The target is the imidazole glycerol phosphate synthase subunit HisH, from Bacteroidota.

Target sequence: MNEISNSSGSQSSDSGQRTSDSQKIVIIKYNAGNIRSVKNALLRLGYDAEITADPDVIRKADKVIFPGVGEASTTMAYLRKSGLDKLITSLKQPVIGICLGMQLMCSFSEEGNVDCLNIFEEKVRKFQMPEPNAENIKIPHMGWNTITNVQSPLFDASLEGEYVYFVHSFYVAMGDHTAATTNYIHPYSSALQKDNFYATQFHPEKSGSVGERILTNFLKL

Starting nanobody, numbered sequentially along the chain: QVQLVETGGGLVQAGGSLRLSCAASGNDFIINLMGWFRQAPGKQRELVAAILIGGITDYADSVKGRFTISRDNTKGSVYLQMNSLKPEDTAVYYCAADEDGIDFREYEYWGRGTQVTVSS

Predicted starting complex, target first:
Amino acid sequence: MNEISNSSGSQSSDSGQRTSDSQKIVIIKYNAGNIRSVKNALLRLGYDAEITADPDVIRKADKVIFPGVGEASTTMAYLRKSGLDKLITSLKQPVIGICLGMQLMCSFSEEGNVDCLNIFEEKVRKFQMPEPNAENIKIPHMGWNTITNVQSPLFDASLEGEYVYFVHSFYVAMGDHTAATTNYIHPYSSALQKDNFYATQFHPEKSGSVGERILTNFLKL
Amino acid sequence: QVQLVETGGGLVQAGGSLRLSCAASGNDFIINLMGWFRQAPGKQRELVAAILIGGITDYADSVKGRFTISRDNTKGSVYLQMNSLKPEDTAVYYCAADEDGIDFREYEYWGRGTQVTVSS
């Protein structure tokens, strides 16, 4: 008697790779732009993230995305008044900051000369126009550029030297938590990592298939 | 749905100044990119100036040094201060916006425009 019944369970939460099946992903809502663009990028990857500022929802999420574009000093003022500053720094699950979100996770920004979240000791500085400017370099850094010396679970080896999209006038200095390097005027940190906190200066949501791989690597953590 | 309403157009003598204002309403999220375009009769619409929420700006070469774009993120408004106006600046000026724009290339929403006429 050899009757084998295969269960056709549609909900398999085992097997260490189907992390997206029941994963709760949150995008932090605050006074910064580009939040909807990040949600749309996740939807294209098959992930339905919730945009929220609710602390209880954020704390319970499996992954947290801290996106944004905007100005550091007014944004830090908002984070402090709302209590999001203490919430974000207290998170223990994987958190990724994107663009402004990366810079707010640093210790200090020259944009408005403001103390930031101090998750990373690295500091945010203003690009200085090179003298002489023989190559007609412009500020802001706007366009495609490479990431090199990648060092993080965000980056598999094939991502070394790949192109991602940048738009910024301030940069994160090199430091102990540098997870990727980009050269524009000089080398700087295009990604950071410390413990459960990850960050990119570039916009993976606007970086095509390379950006999609980086987002997918984050969501698999 | 985002709506953009321009004000401040009018008739002014050459060398004079005008200030255009554009108010956005109906947006669910902060609008990242706002800008001003203009179209003179028989010409293509052209970018005049644009500004991102973080303050990064772009200007057409023909207006650099004379026009200044600014925004009030609390009010959701963008402004164009136009100084040293020339007859060549005569056009309909359109406010434009994109909630998710991070560079100056694509605009989702457009106002109806406001006429600026610079007399010689």

Every structure and binding outcome here is a prediction, with no experimental measurement behind it.

The first mutant carries Ile53→His in the binder's CDR2 and comes out behind the starting design in the prediction. Ile53 rests against Val69 in a target loop, whereas histidine only grazes the neighboring Gly70. A branched hydrocarbon probably suits the valine better than a polar ring does. The starting design remains the template, the best design so far, on which each new mutant is built.

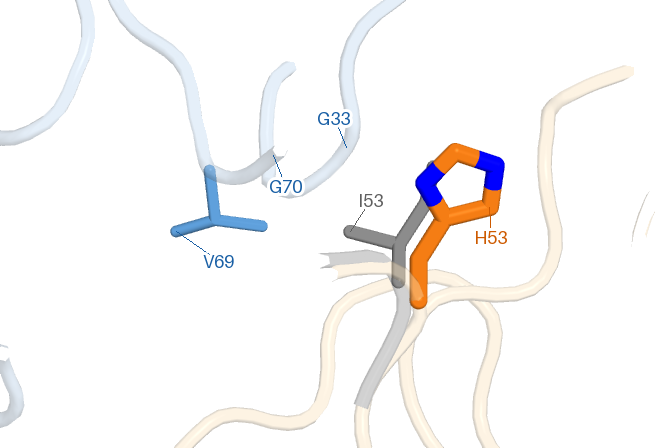
Ile53→His near the target's Gly33, Val69 and Gly70, with the old side chain gray, the new one orange and target residues blue. These views use one predicted model apiece and draw its polar contacts as dashes; the discussion ignores those that don't recur across predictions.

Ile30→Asn in CDR1, Leu52→Val in CDR2 and Asp100→Trp in CDR3 are together predicted to weaken binding greatly. In the template, Ile30 touches the target's Asn31 and Leu52 brushes its Val167. Asp100 does more, forming a salt bridge with the target's Arg36 and hydrogen bonds to the Ser37 backbone and, through its own backbone, to Lys206. The mutant has no reliable bound structure. Losing the acid beside a polar helix is a plausible cause, but the swaps cannot be judged separately.

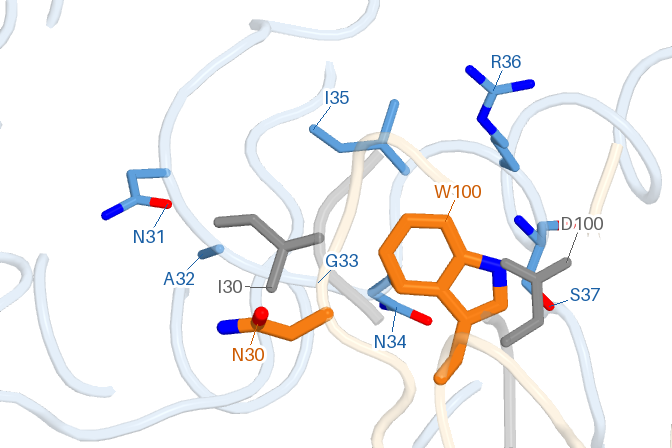
Asp100→Trp and Ile30→Asn beside the target stretch from Asn31 to Ser37.

Gly54→Asp, in CDR2, leaves predicted binding about level. Glycine skims the target's Gly70, Glu71 and Glu111, and aspartate settles against Gly70. There seems to be room for a short side chain, but the acid finds no charged partner, and the template keeps glycine.

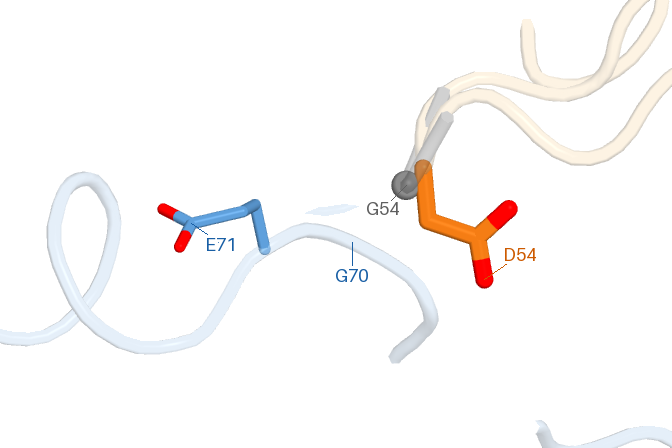
Gly54→Asp with the target's Gly70 and Glu71.

Ile102→Lys, in CDR3, is predicted to destabilize the complex severely. Ile102 nestles among the target's Tyr165, Val167, His203 and Lys206, and with lysine no convincing binding arrangement emerges. Placing a positive charge in a partly nonpolar site, next to another lysine, is probably costly.

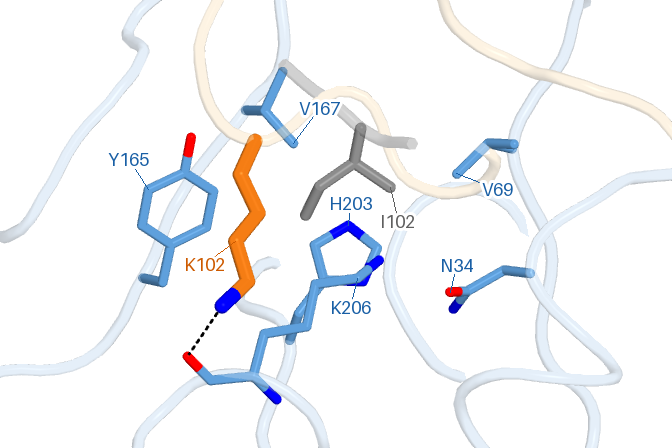
Ile102→Lys among the target's Tyr165, Val167, His203 and Lys206.

With Ile102→Leu, the mutant comes out far ahead in the prediction. Leucine keeps the contacts with the target's Val167, His203 and Lys206, reaches Asn34, and trades packing against Tyr165 for a hydrogen bond from its own backbone. In CDR1, the binder's Asn32 leaves the target's Val69 to lie against Asn34, hydrogen bonding to both its side chain and its backbone. Ile30 loses its contact with the target's Asn31, and Asp100 its packing against Arg36.

Leucine and isoleucine are isomers, so the gain probably comes from shape. Branching one carbon farther from the backbone may let CDR3 sit better and bring CDR1 into register. This mutant becomes the template.

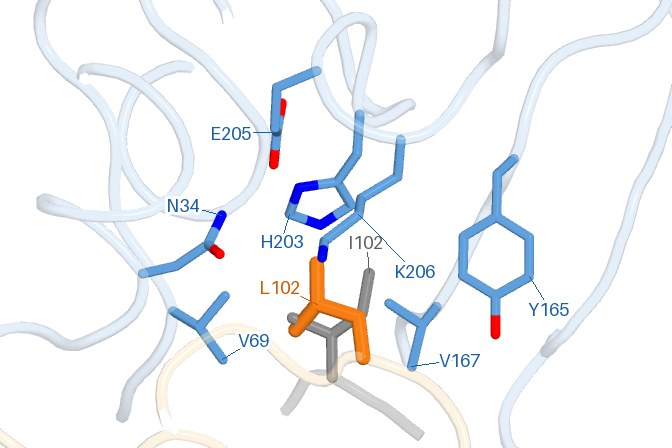
Ile102→Leu with the target's Asn34, Tyr165, Val167, His203 and Lys206.

Combining Asp58→Lys in CDR2 with Leu102→Val and Phe104→Leu in CDR3 is predicted to weaken binding sharply. Neither residue at position 58 makes lasting contact with the target, and both residues at 104 touch its Met142. Val102 keeps the backbone hydrogen bond and lies against the target's Tyr165 and Lys206, but no longer reaches Asn34, Val167 or His203. The binder's Asn32 also lets go of Asn34. Ile30 regains the target's Asn31, and Ile56 picks up Val167 and His168, without making up the difference. An underfilled site at 102 is a likely explanation, though the other swaps may contribute.

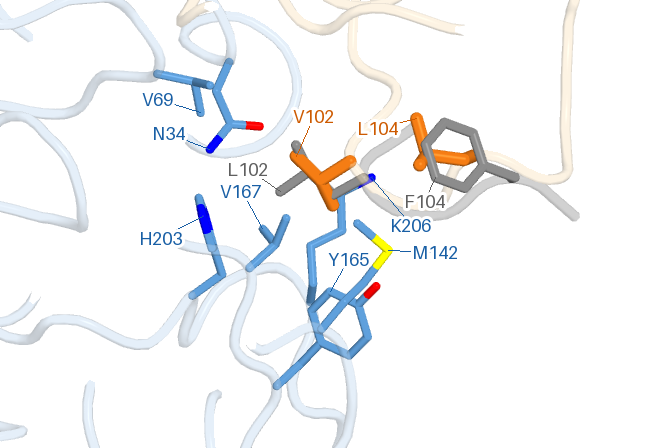
Leu102→Val and Phe104→Leu with the target's Met142, Tyr165, Val167, His203 and Lys206.

Asp100→Ala, Leu102→Thr and Asp103→Glu, all in CDR3, put the next mutant far behind in the prediction. It cannot be placed on the target with confidence. In the template, Asp100 now touches the target's Ser37 and hydrogen bonds to Asn40, while Asp103 only brushes Tyr165. Alanine cannot make a side-chain hydrogen bond, and threonine is smaller and more polar than leucine. Any of the swaps could share in the loss.

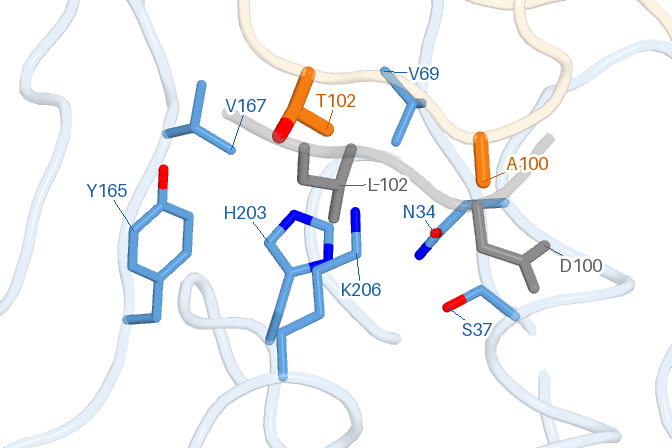
Leu102→Thr and Asp100→Ala with the target's Asn34, Ser37, Val167 and Lys206.

Asp103→Trp alone is predicted to destabilize the complex greatly. No dependable bound structure results, which the aspartate's faint contact with the target's Tyr165 does not explain. Perhaps the bulky indole has no room, or the aspartate helps shape the loop that presents Leu102.

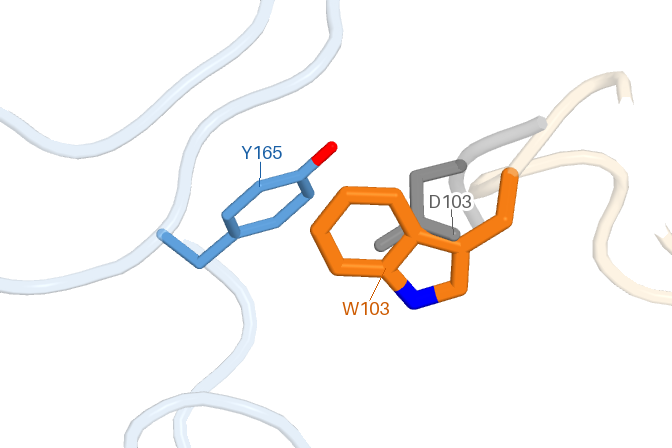
Asp103→Trp beside the target's Tyr165.

A mutant with Phe29→Leu in CDR1, Gly54→Leu in CDR2 and Leu102→Ile in CDR3 comes out far behind in the prediction. Its position on the target is unresolved. The template's Phe29 lies against the target's Arg36 and Ile51, and Gly54 sits just at the edge of Val69 and Gly70. Returning to isoleucine undoes the earlier gain, but the starting design had a defined interface with that residue. Removing the aromatic ring at 29 or adding bulk at 54 may therefore carry a further cost.

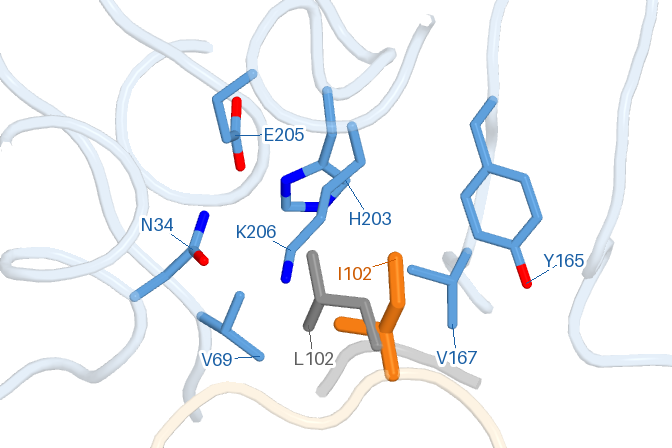
Leu102→Ile with the target's Asn34, Tyr165, Val167, His203 and Lys206.

Leu102→Phe is predicted to weaken binding. The ring touches all of leucine's packing partners and adds the target's Val69. Elsewhere, Ile30 regains the target's Asn31, Asp100 leans on Arg36 again, and Glu108 forms a salt bridge with that arginine. However, the backbone hydrogen bond to Tyr165 disappears, as does the hold of the binder's Asn32 on the target's Asn34. The larger side chain seems to shift the binder, and the added contacts apparently matter less than the lost hydrogen bonds.

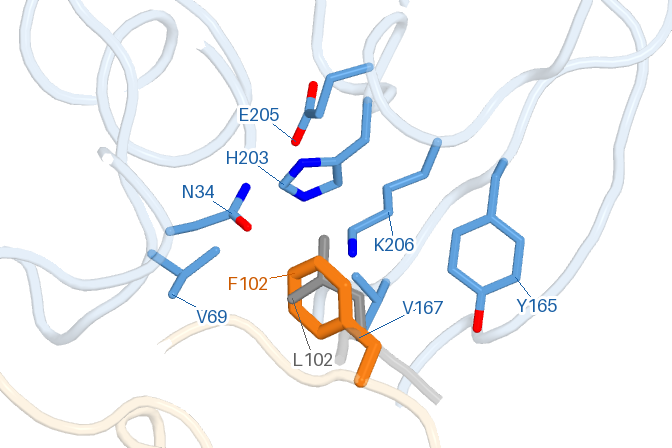
Leu102→Phe with the target's Asn34, Val69, Val167, His203 and Lys206.

Ile30→Ser, in CDR1, also leaves the mutant behind in the prediction. Isoleucine makes only glancing contact with the target's Ala32, and serine makes no consistent contact at all. The binder's Leu102 loses touch with the target's Asn34 too, which suggests that bulk at position 30 helps seat the binder beyond its immediate surroundings.

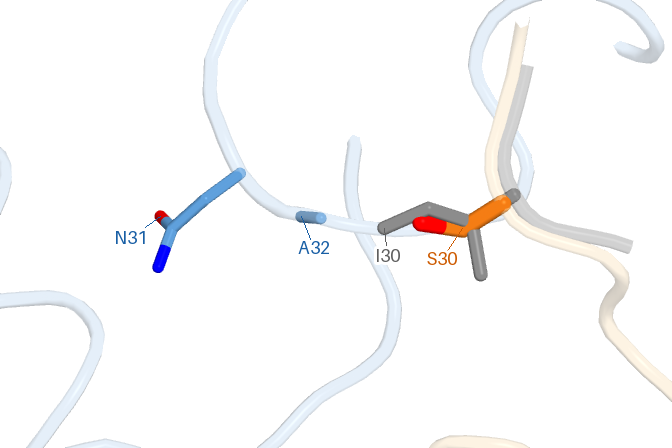
Ile30→Ser beside the target's Asn31 and Ala32.

For Leu102→Tyr, the prediction is a large weakening of binding. Leucine's snug fit among the target's Asn34, Val167, His203 and Lys206 gives way to an uncertain placement. Phenylalanine was still accommodated, so the added hydroxyl may make the side chain too long, or be buried without a partner.

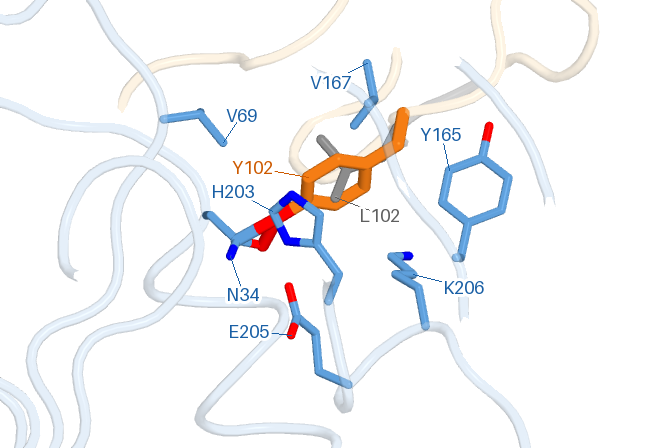
Leu102→Tyr with the target's Asn34, Tyr165, Val167, His203 and Lys206.

Gly54→Tyr is predicted to destabilize the complex markedly. Where glycine hardly meets the target, tyrosine presses against Val69 and Val167 and hydrogen bonds to His203, and the binder's Ile56 gains a contact with the target's Met142. Meanwhile, the binder's Asn32 loses its packing against the target's Asn34 and its hydrogen bond to that residue's backbone. Since aspartate was tolerated at 54, size is the likelier problem than the loss of glycine itself. The ring reaches target residues that Leu102 already uses and may push the binder out of register.

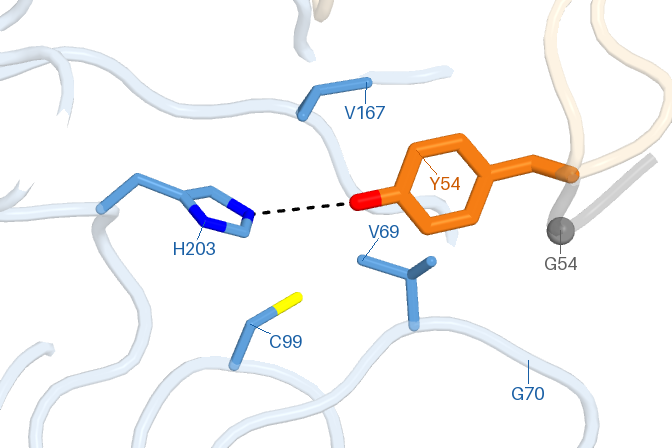
Gly54→Tyr with the target's Val69, Gly70, Val167 and His203.

Phe29→Tyr and Ile30→Trp in CDR1, together with Asp100→Glu in CDR3, are predicted to strengthen binding. Tyr29 preserves the aromatic contact with the target's Arg36 and Ile51. Trp30 covers the target's Asn31 and Ala32, where isoleucine only brushed Ala32. Glu100 keeps the contact with Ser37 and the hydrogen bonds to Asn40 and Lys206, and its longer side chain now also lies against Asn40. The mutant seems to gain by adding surface while preserving the existing hydrogen bonds, though no single swap can be given the credit. All three pass into the template.

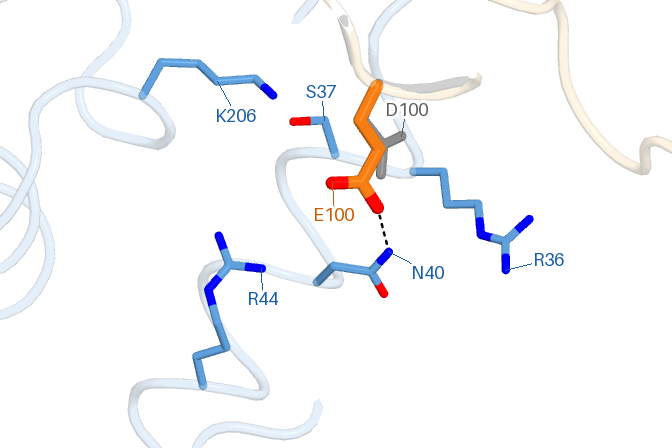
Asp100→Glu with the target's Arg36, Ser37, Asn40, Arg44 and Lys206.

With Glu100→Asp, Gly101→Leu and Leu102→Ser in CDR3, the mutant falls far behind in the prediction. No trustworthy bound structure is found. Aspartate served at 100 in earlier templates, so suspicion falls on the other swaps. Gly101 only skims the target's Lys206, but leucine there could crowd or stiffen the loop, and serine at 102 offers little to fill the site beside Val167 and His203. The template stays as it was.

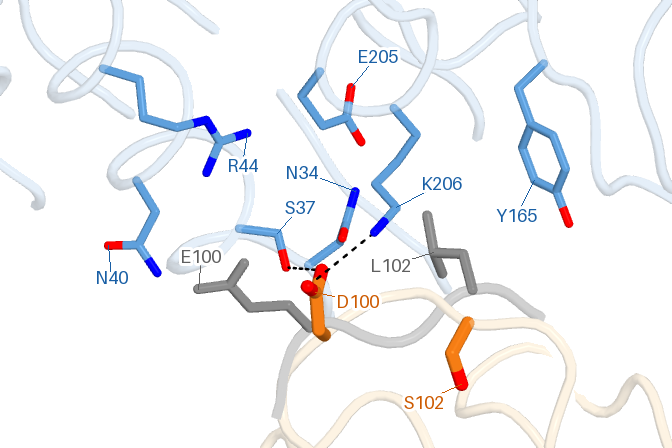
Glu100→Asp and Leu102→Ser with the target's Asn34, Ser37, Asn40, Tyr165 and Lys206.

The best design overall carries Phe29→Tyr, Ile30→Trp, Asp100→Glu and Ile102→Leu. It comes out far ahead of the starting nanobody in the prediction, and its interface is modelled with confidence.

Final sequence: QVQLVETGGGLVQAGGSLRLSCAASGNDYWINLMGWFRQAPGKQRELVAAILIGGITDYADSVKGRFTISRDNTKGSVYLQMNSLKPEDTAVYYCAADEEGLDFREYEYWGRGTQVTVSS

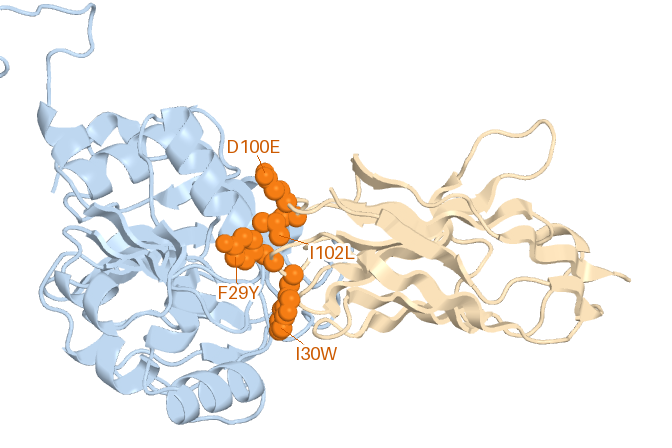
The whole final complex, with the target pale blue, the binder pale orange and the side chains that differ from the start as orange spheres.

The predictions favor, above all, leucine at binder position 102, set among the target's Asn34, Val167, His203 and Lys206, with its backbone hydrogen bonded to Tyr165. Isoleucine, phenylalanine, tyrosine and lysine all do worse there, as do the combined mutants carrying smaller residues. The binder's Asn32 appears to be the other anchor, since its hydrogen bonds to the target's Asn34 arrive with the largest gain and are partly or wholly lost in several poorer mutants.

Along the target's helix, the favored design places acids: Glu99 pairs with Arg36, and Glu100 meets Ser37 and Asn40. In CDR1, it has an aromatic ring at 29 against the target's Arg36 and Ile51, and a large side chain at 30 over Asn31 and Ala32. Nonpolar contacts complete the interface, with Ile53 on the target's Gly33 and Val69, Ile56 on Pro140, and Phe104 on Met142, although the last two were never tested alone.

The predictions argue against histidine at 53, serine at 30, and bulky aromatics at 54 or 103. More generally, they disfavor extra contacts that come at the expense of the hydrogen bonds to the target's Asn34 and Tyr165.